The target was an XRE family transcriptional regulator from Bifidobacterium.

Target sequence: MRMFESKADFRAARERCGISQQMLASKASVKVLSVKRWEKPGEAEAPSDVQTWLGHMLDLHIQAVESALDAVEEMTETQGHAPSHVDLIYYRSQAHYDTYGRDEGDYAIVNARSREIAAILEAQGIEARFKYPEDDEAGFQRLANTR

Starting minibinder sequence: MYRLSEEQLRRRERRRQRFRERLREFLERVEGNEDFQNILLKIFQIYFNEYALGFLMSEGFDEDEYEEAYEETDDEFFEELDEYIESIQ

Modelled complex:
Amino acid sequence: MRMFESKADFRAARERCGISQQMLASKASVKVLSVKRWEKPGEAEAPSDVQTWLGHMLDLHIQAVESALDAVEEMTETQGHAPSHVDLIYYRSQAHYDTYGRDEGDYAIVNARSREIAAILEAQGIEARFKYPEDDEAGFQRLANTR
Amino acid sequence: MYRLSEEQLRRRERRRQRFRERLREFLERVEGNEDFQNILLKIFQIYFNEYALGFLMSEGFDEDEYEEAYEETDDEFFEELDEYIESIQ
């Protein structure tokens, strides 16, 4: 059975995860034109192993977002009120992520998770703020620690 | 739309529930701490930068290895969070 019911579902999953067509092409060892065809009506579908890999990436994306939202919910229950805002780290580029990130990975994948968390929190009335790592390390953590 | 098997959904829900229980226990230990926003920020910094991302980029994907990687990631998360709280007390 296909992992995705349509080419639109496939493309939407890739975009939701922050995975570029070039990154997917590199992972699948194909040219980017092949990925474009996989997402185009009337052309070949992505191979099943590629669809399976993207499905796992989507699952991890969803679990990361859910865990972050669960943390906000648990904090709200423990403190008796929702936080006034949430700060989320954001990256400018892969080089920026390679310098400041804590794990090997891809900056666009991490940013996509942060954007989805922010969108859901905003819909719940919780302000989300994006910060670059330099802003957080240089001053924001010191301000948050000062009472 | 991508769909998980019933077994995958049950495993995901069990992990999610364990994660929430561990987080609640941590938060009860720091209840009333005036650094609430900084604790929340640290939770998000650790979670986003270390949560299973390296595993996703690996080859040779096995569902049992996947579940173990999540549990190891959760363990590492709470270990670092505990160290952070100790450092500010």

All structures and binding outcomes described here were predicted by computation, and none was measured in the laboratory.

## Design 1: Y51R

The binder loop mutation Y51R came out level with the starting sequence in the prediction. The tyrosine had only grazed target S67, and the arginine was just as loosely associated with target D103 and R113. Neither side chain had a firm partner, and the starting sequence remained the working design.

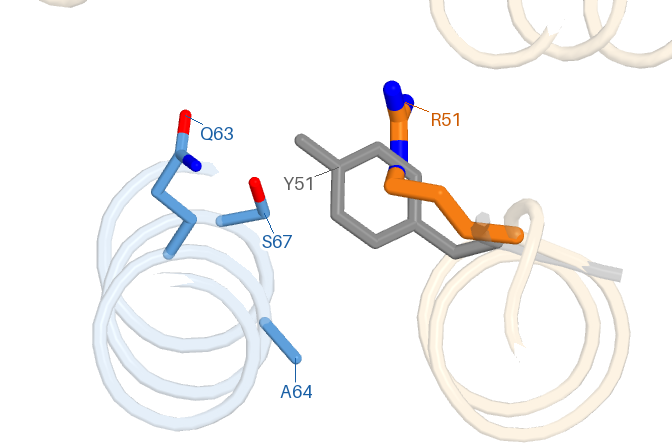
Y51R near target Q63, A64 and S67, with the old side chain in gray, the new one in orange and target residues in blue. Throughout, dashed lines are the polar contacts of just the one model drawn; some don't hold up in repeat predictions, and the text doesn't count them.

## Design 2: R20H

R20H, in the binder's first helix, was disfavored by the calculation. The arginine had formed salt bridges with target D70, E73 and E74, whereas histidine reached only E74, with a hydrogen bond and some packing. A shorter, mostly uncharged side chain was probably a poor match for this acidic patch.

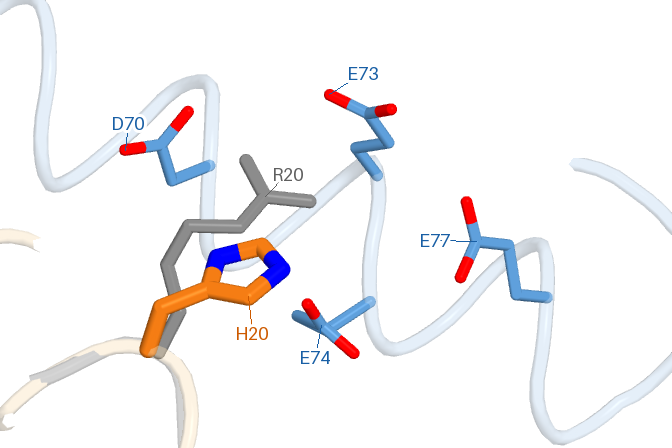
R20H beside target D70, E73, E74 and E77.

## Design 3: Q37E

Q37E, in the second helix, came out behind. The glutamine had rested against target H85, while the glutamate hydrogen-bonded to target S84. Elsewhere, binder Y66 lost its hydrogen bond to target D59 and some new packing appeared, so the contacts pointed to no single cause.

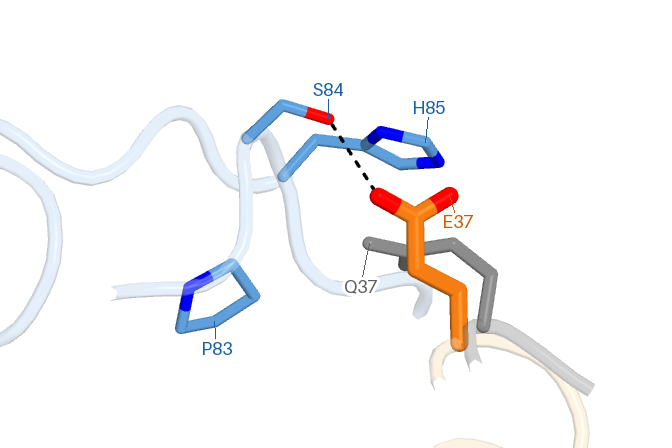
Q37E with target P83, S84 and H85.

## Design 4: F48W

The calculation showed no real preference for or against F48W in the second helix. Phenylalanine had lain against target A68, L88 and I117, and the larger tryptophan settled against target A64 instead. One hydrophobic contact surface apparently substituted for another, and the working design kept F48.

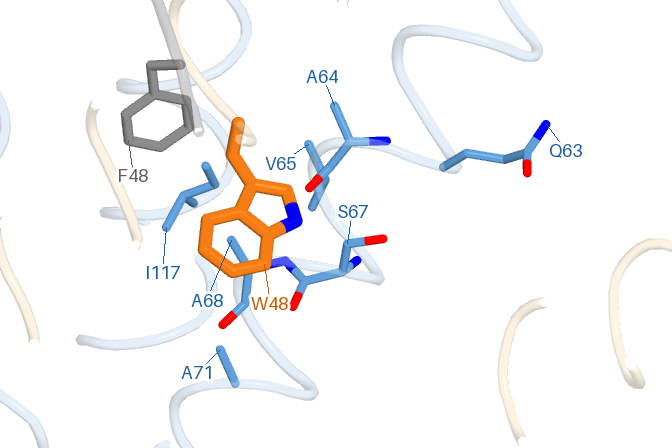
F48W among target A64, S67, A68 and I117.

## Design 5: E50R

Reversing a charge in the second helix with E50R left the prediction about where it was. The glutamate had formed a salt bridge with target R102, and the arginine formed one with neighboring D103. In this arrangement the target loop offered a partner for either charge. The mutation was not kept.

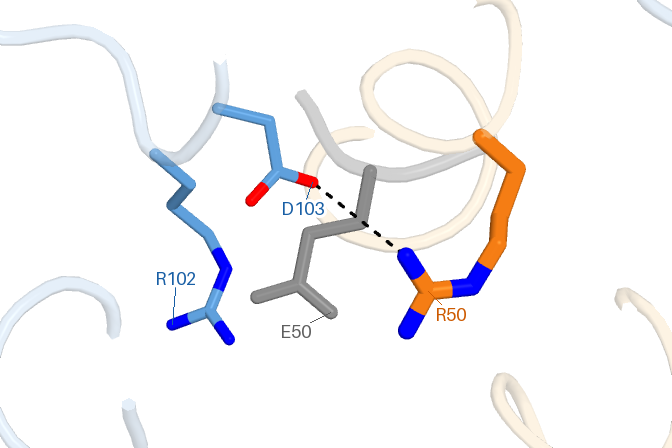
E50R next to target R102 and D103.

## Design 6: N49S

N49S, also in the second helix, came out ahead and became the working design. The asparagine had hydrogen-bonded to target Y91 and leaned on target R102. With serine, those contacts gave way to a backbone hydrogen bond with target R113, and binder Y2 and Q8 picked up contacts with target R2. The smaller side chain may have helped by letting the helix seat itself differently.

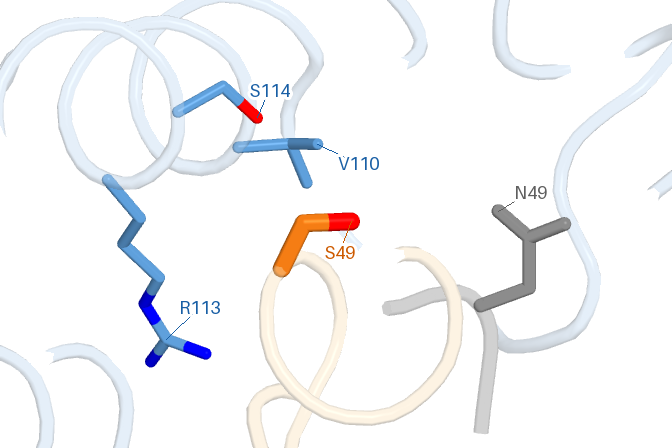
N49S near target V110, R113 and S114, with the old binder laid onto the new pose.

## Design 7: A52N

The loop mutation A52N fell far behind the N49S working design. Alanine had sat against target L60, but asparagine found no lasting partner, and binder Q8 lost hold of target R2. A larger, polar side chain may have been hard to accommodate in this short loop between helices.

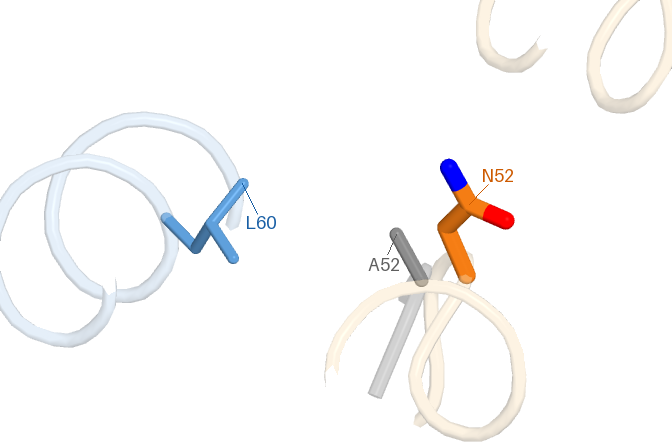
A52N beside target L60.

## Design 8: R3K

R3K, near the binder's N-terminus, was disfavored. The arginine had only brushed target R2 and E5, while the lysine made a salt bridge with E5. However, binder Y2 and Q8 lost their contacts with target R2, which may have outweighed the new ion pair.

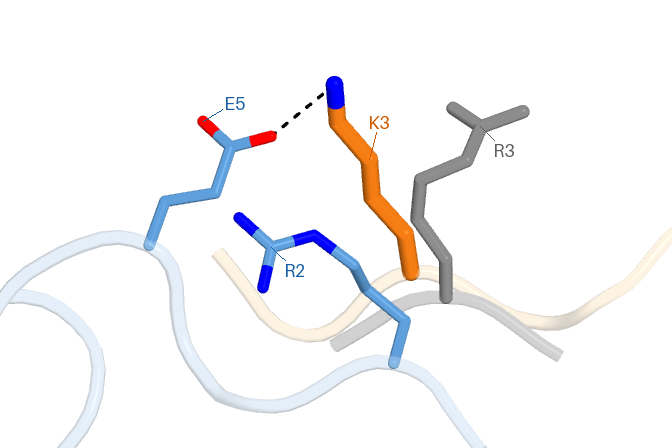
R3K with target R2 and E5.

## Design 9: I43L

The calculation strongly disfavored I43L in the second helix. Isoleucine had made no persistent contact with the target, whereas leucine lay against target L143. Binder Y2 and Q8 again let go of target R2, but the contacts did not explain so large a setback from so conservative a mutation.

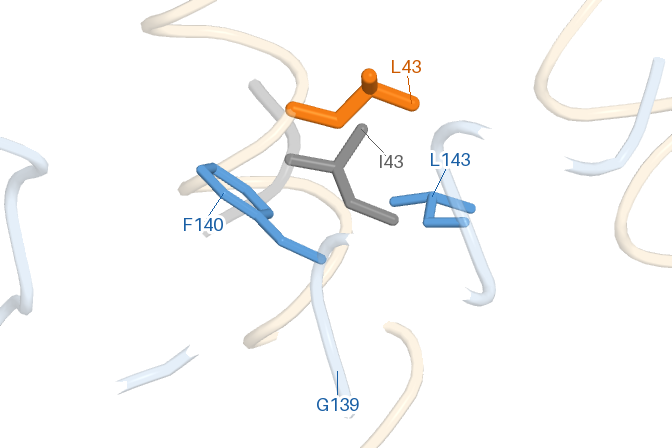
I43L near target G139, F140 and L143.

## Design 10: E50K

E50K came out far behind. In the N49S working design, binder E50 was hydrogen-bonded to target Y91 and Y97 and to the backbone of R102 and D103. Lysine, which cannot accept hydrogen bonds through its side chain, kept only a faint contact with target D103. The earlier tolerance of arginine suggested that a positive charge here became costly only once the glutamate had this network to lose.

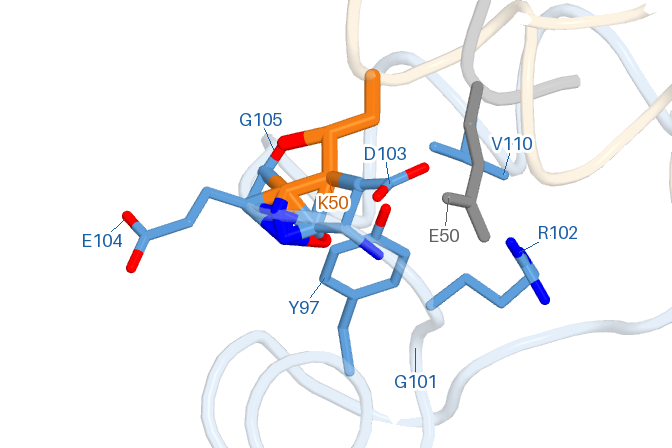
E50K by target Y97, R102, D103 and V110.

## Design 11: R15L

R15L, in the first helix, was heavily disfavored. The arginine had hydrogen-bonded to target S67, while leucine made no stable contact. The binder also moved on the target, and its E50 no longer lay against target R102. The long polar side chain had probably helped hold the helix in place.

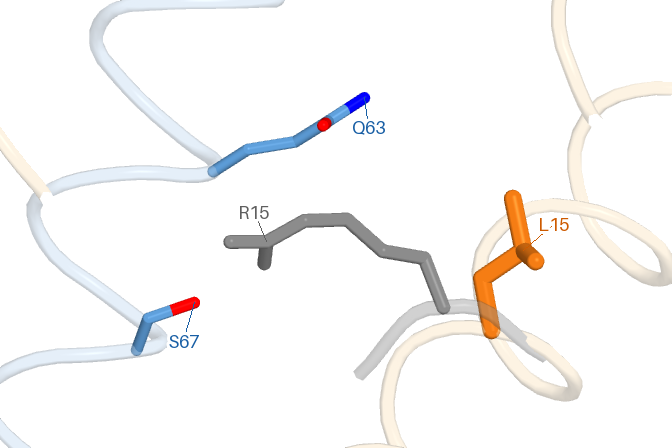
R15L near target Q63 and S67.

## Design 12: F48L

With F48L, the design dropped far behind in the prediction. Phenylalanine had covered target S67 and A68 and made a backbone hydrogen bond to target R113, whereas leucine only skimmed S67. It probably lacked the reach and flat face to cover this stretch of target helix.

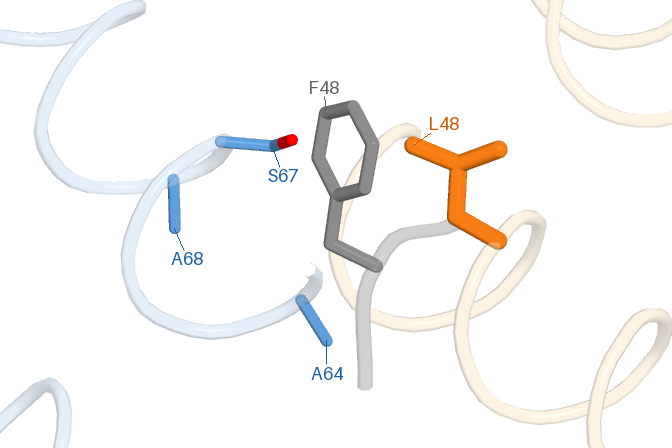
F48L opposite target A64, S67 and A68.

## Design 13: F19Y

F19Y, in the first helix, was favored and joined N49S in the working design. Phenylalanine had had no consistent partner, but tyrosine rested against target S67. Binder R15 moved its hydrogen bond from S67 to target Q63, and binder E50 gained packing with target Y91, although binder R12 lost a salt bridge to target E66. The added hydroxyl plausibly suited the polar surface around S67 while preserving the ring.

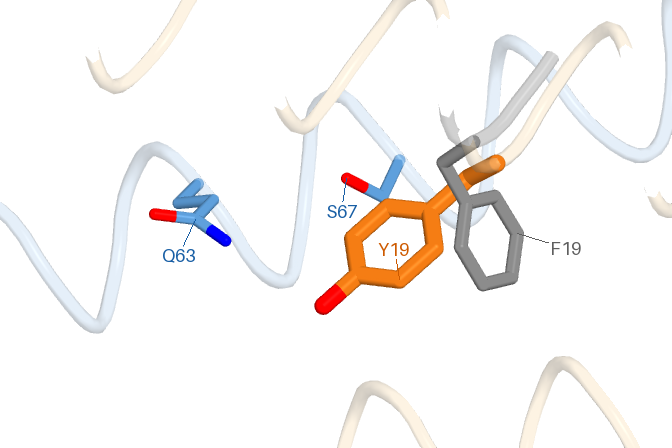
F19Y beside target Q63 and S67.

## Design 14: F48W

On the N49S/F19Y working design, F48W came out far behind. Phenylalanine had fitted against target A64, S67 and A68, but tryptophan made only glancing contact with target R113, and the binder was displaced. The same mutation had been neutral in the starting sequence, so the rearranged interface seemed to have less room for the larger ring.

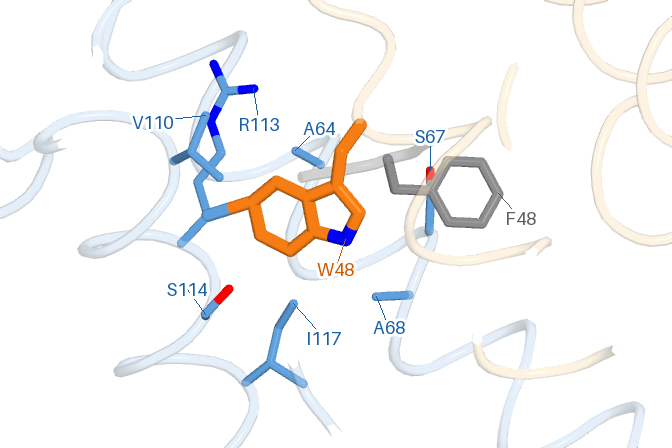
F48W among target A64, S67, A68 and R113.

## Design 15: A52N

A52N was strongly disfavored on this working design too. Alanine had been only lightly in touch with target L60 and D103, and asparagine engaged neither. Binder E34 and N38 lost contact with target Q79, and binder K42 lost its salt bridge to target D87. These distant changes again hinted that the loop influenced how the neighboring helix sat.

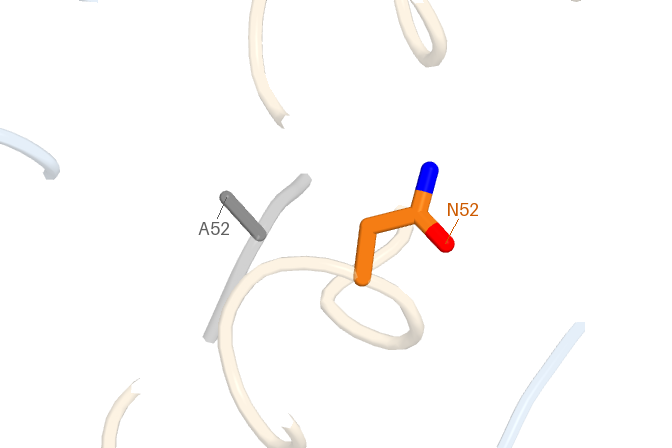
A52N with the old binder laid onto the new pose and no target residue close enough to draw.

## Design 16: L53A

L53A, in the third helix, came out behind. Leucine had nestled against target G105 and I109, while alanine made only weak contacts with these and nearby residues. Binder I46 also lost its packing with target F140. A methyl group was probably too small to fill the site.

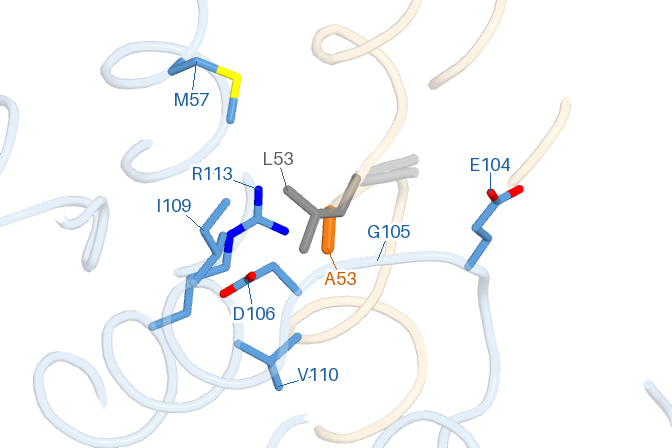
L53A near target G105, I109, V110 and R113.

## The final design

The best design overall was N49S/F19Y, which came out ahead of the starting sequence and had a confidently predicted interface.

Final sequence: MYRLSEEQLRRRERRRQRYRERLREFLERVEGNEDFQNILLKIFQIYFSEYALGFLMSEGFDEDEYEEAYEETDDEFFEELDEYIESIQ

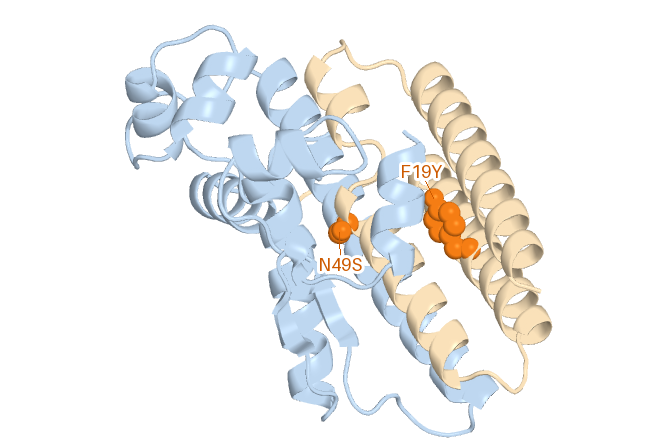
The final complex, with the target in pale blue, the binder in pale orange and the side chains that differ from the start as orange spheres.

Against this target, the predictions favored long, positively charged side chains along the binder's first helix. Binder R20 bridged target D70, E73, E74 and E77, supported by binder R12, R16 and R24 along the same acidic face, although those were not varied. Around target Q63 and S67, the calculation preferred arginine to leucine at binder position 15 and tyrosine to phenylalanine at 19.

In the second helix and just beyond it, size and shape appeared to matter most. The predictions favored phenylalanine at binder position 48 against target A64, S67 and A68, serine at 49 near target R113, alanine over asparagine at 52, and leucine at 53 against target G105 and I109. At binder position 50, they favored a glutamate able to accept hydrogen bonds around target Y91 and the R102 backbone.

Mutations to avoid, by the same predictions, included shortening R20, removing the polar group of R15, shrinking L53 and, once the interface had rearranged, resizing F48 or putting lysine at 50. Even the conservative R3K, Q37E and I43L were disfavored despite each making a new contact, so a local gain counted only alongside what happened across the rest of the interface.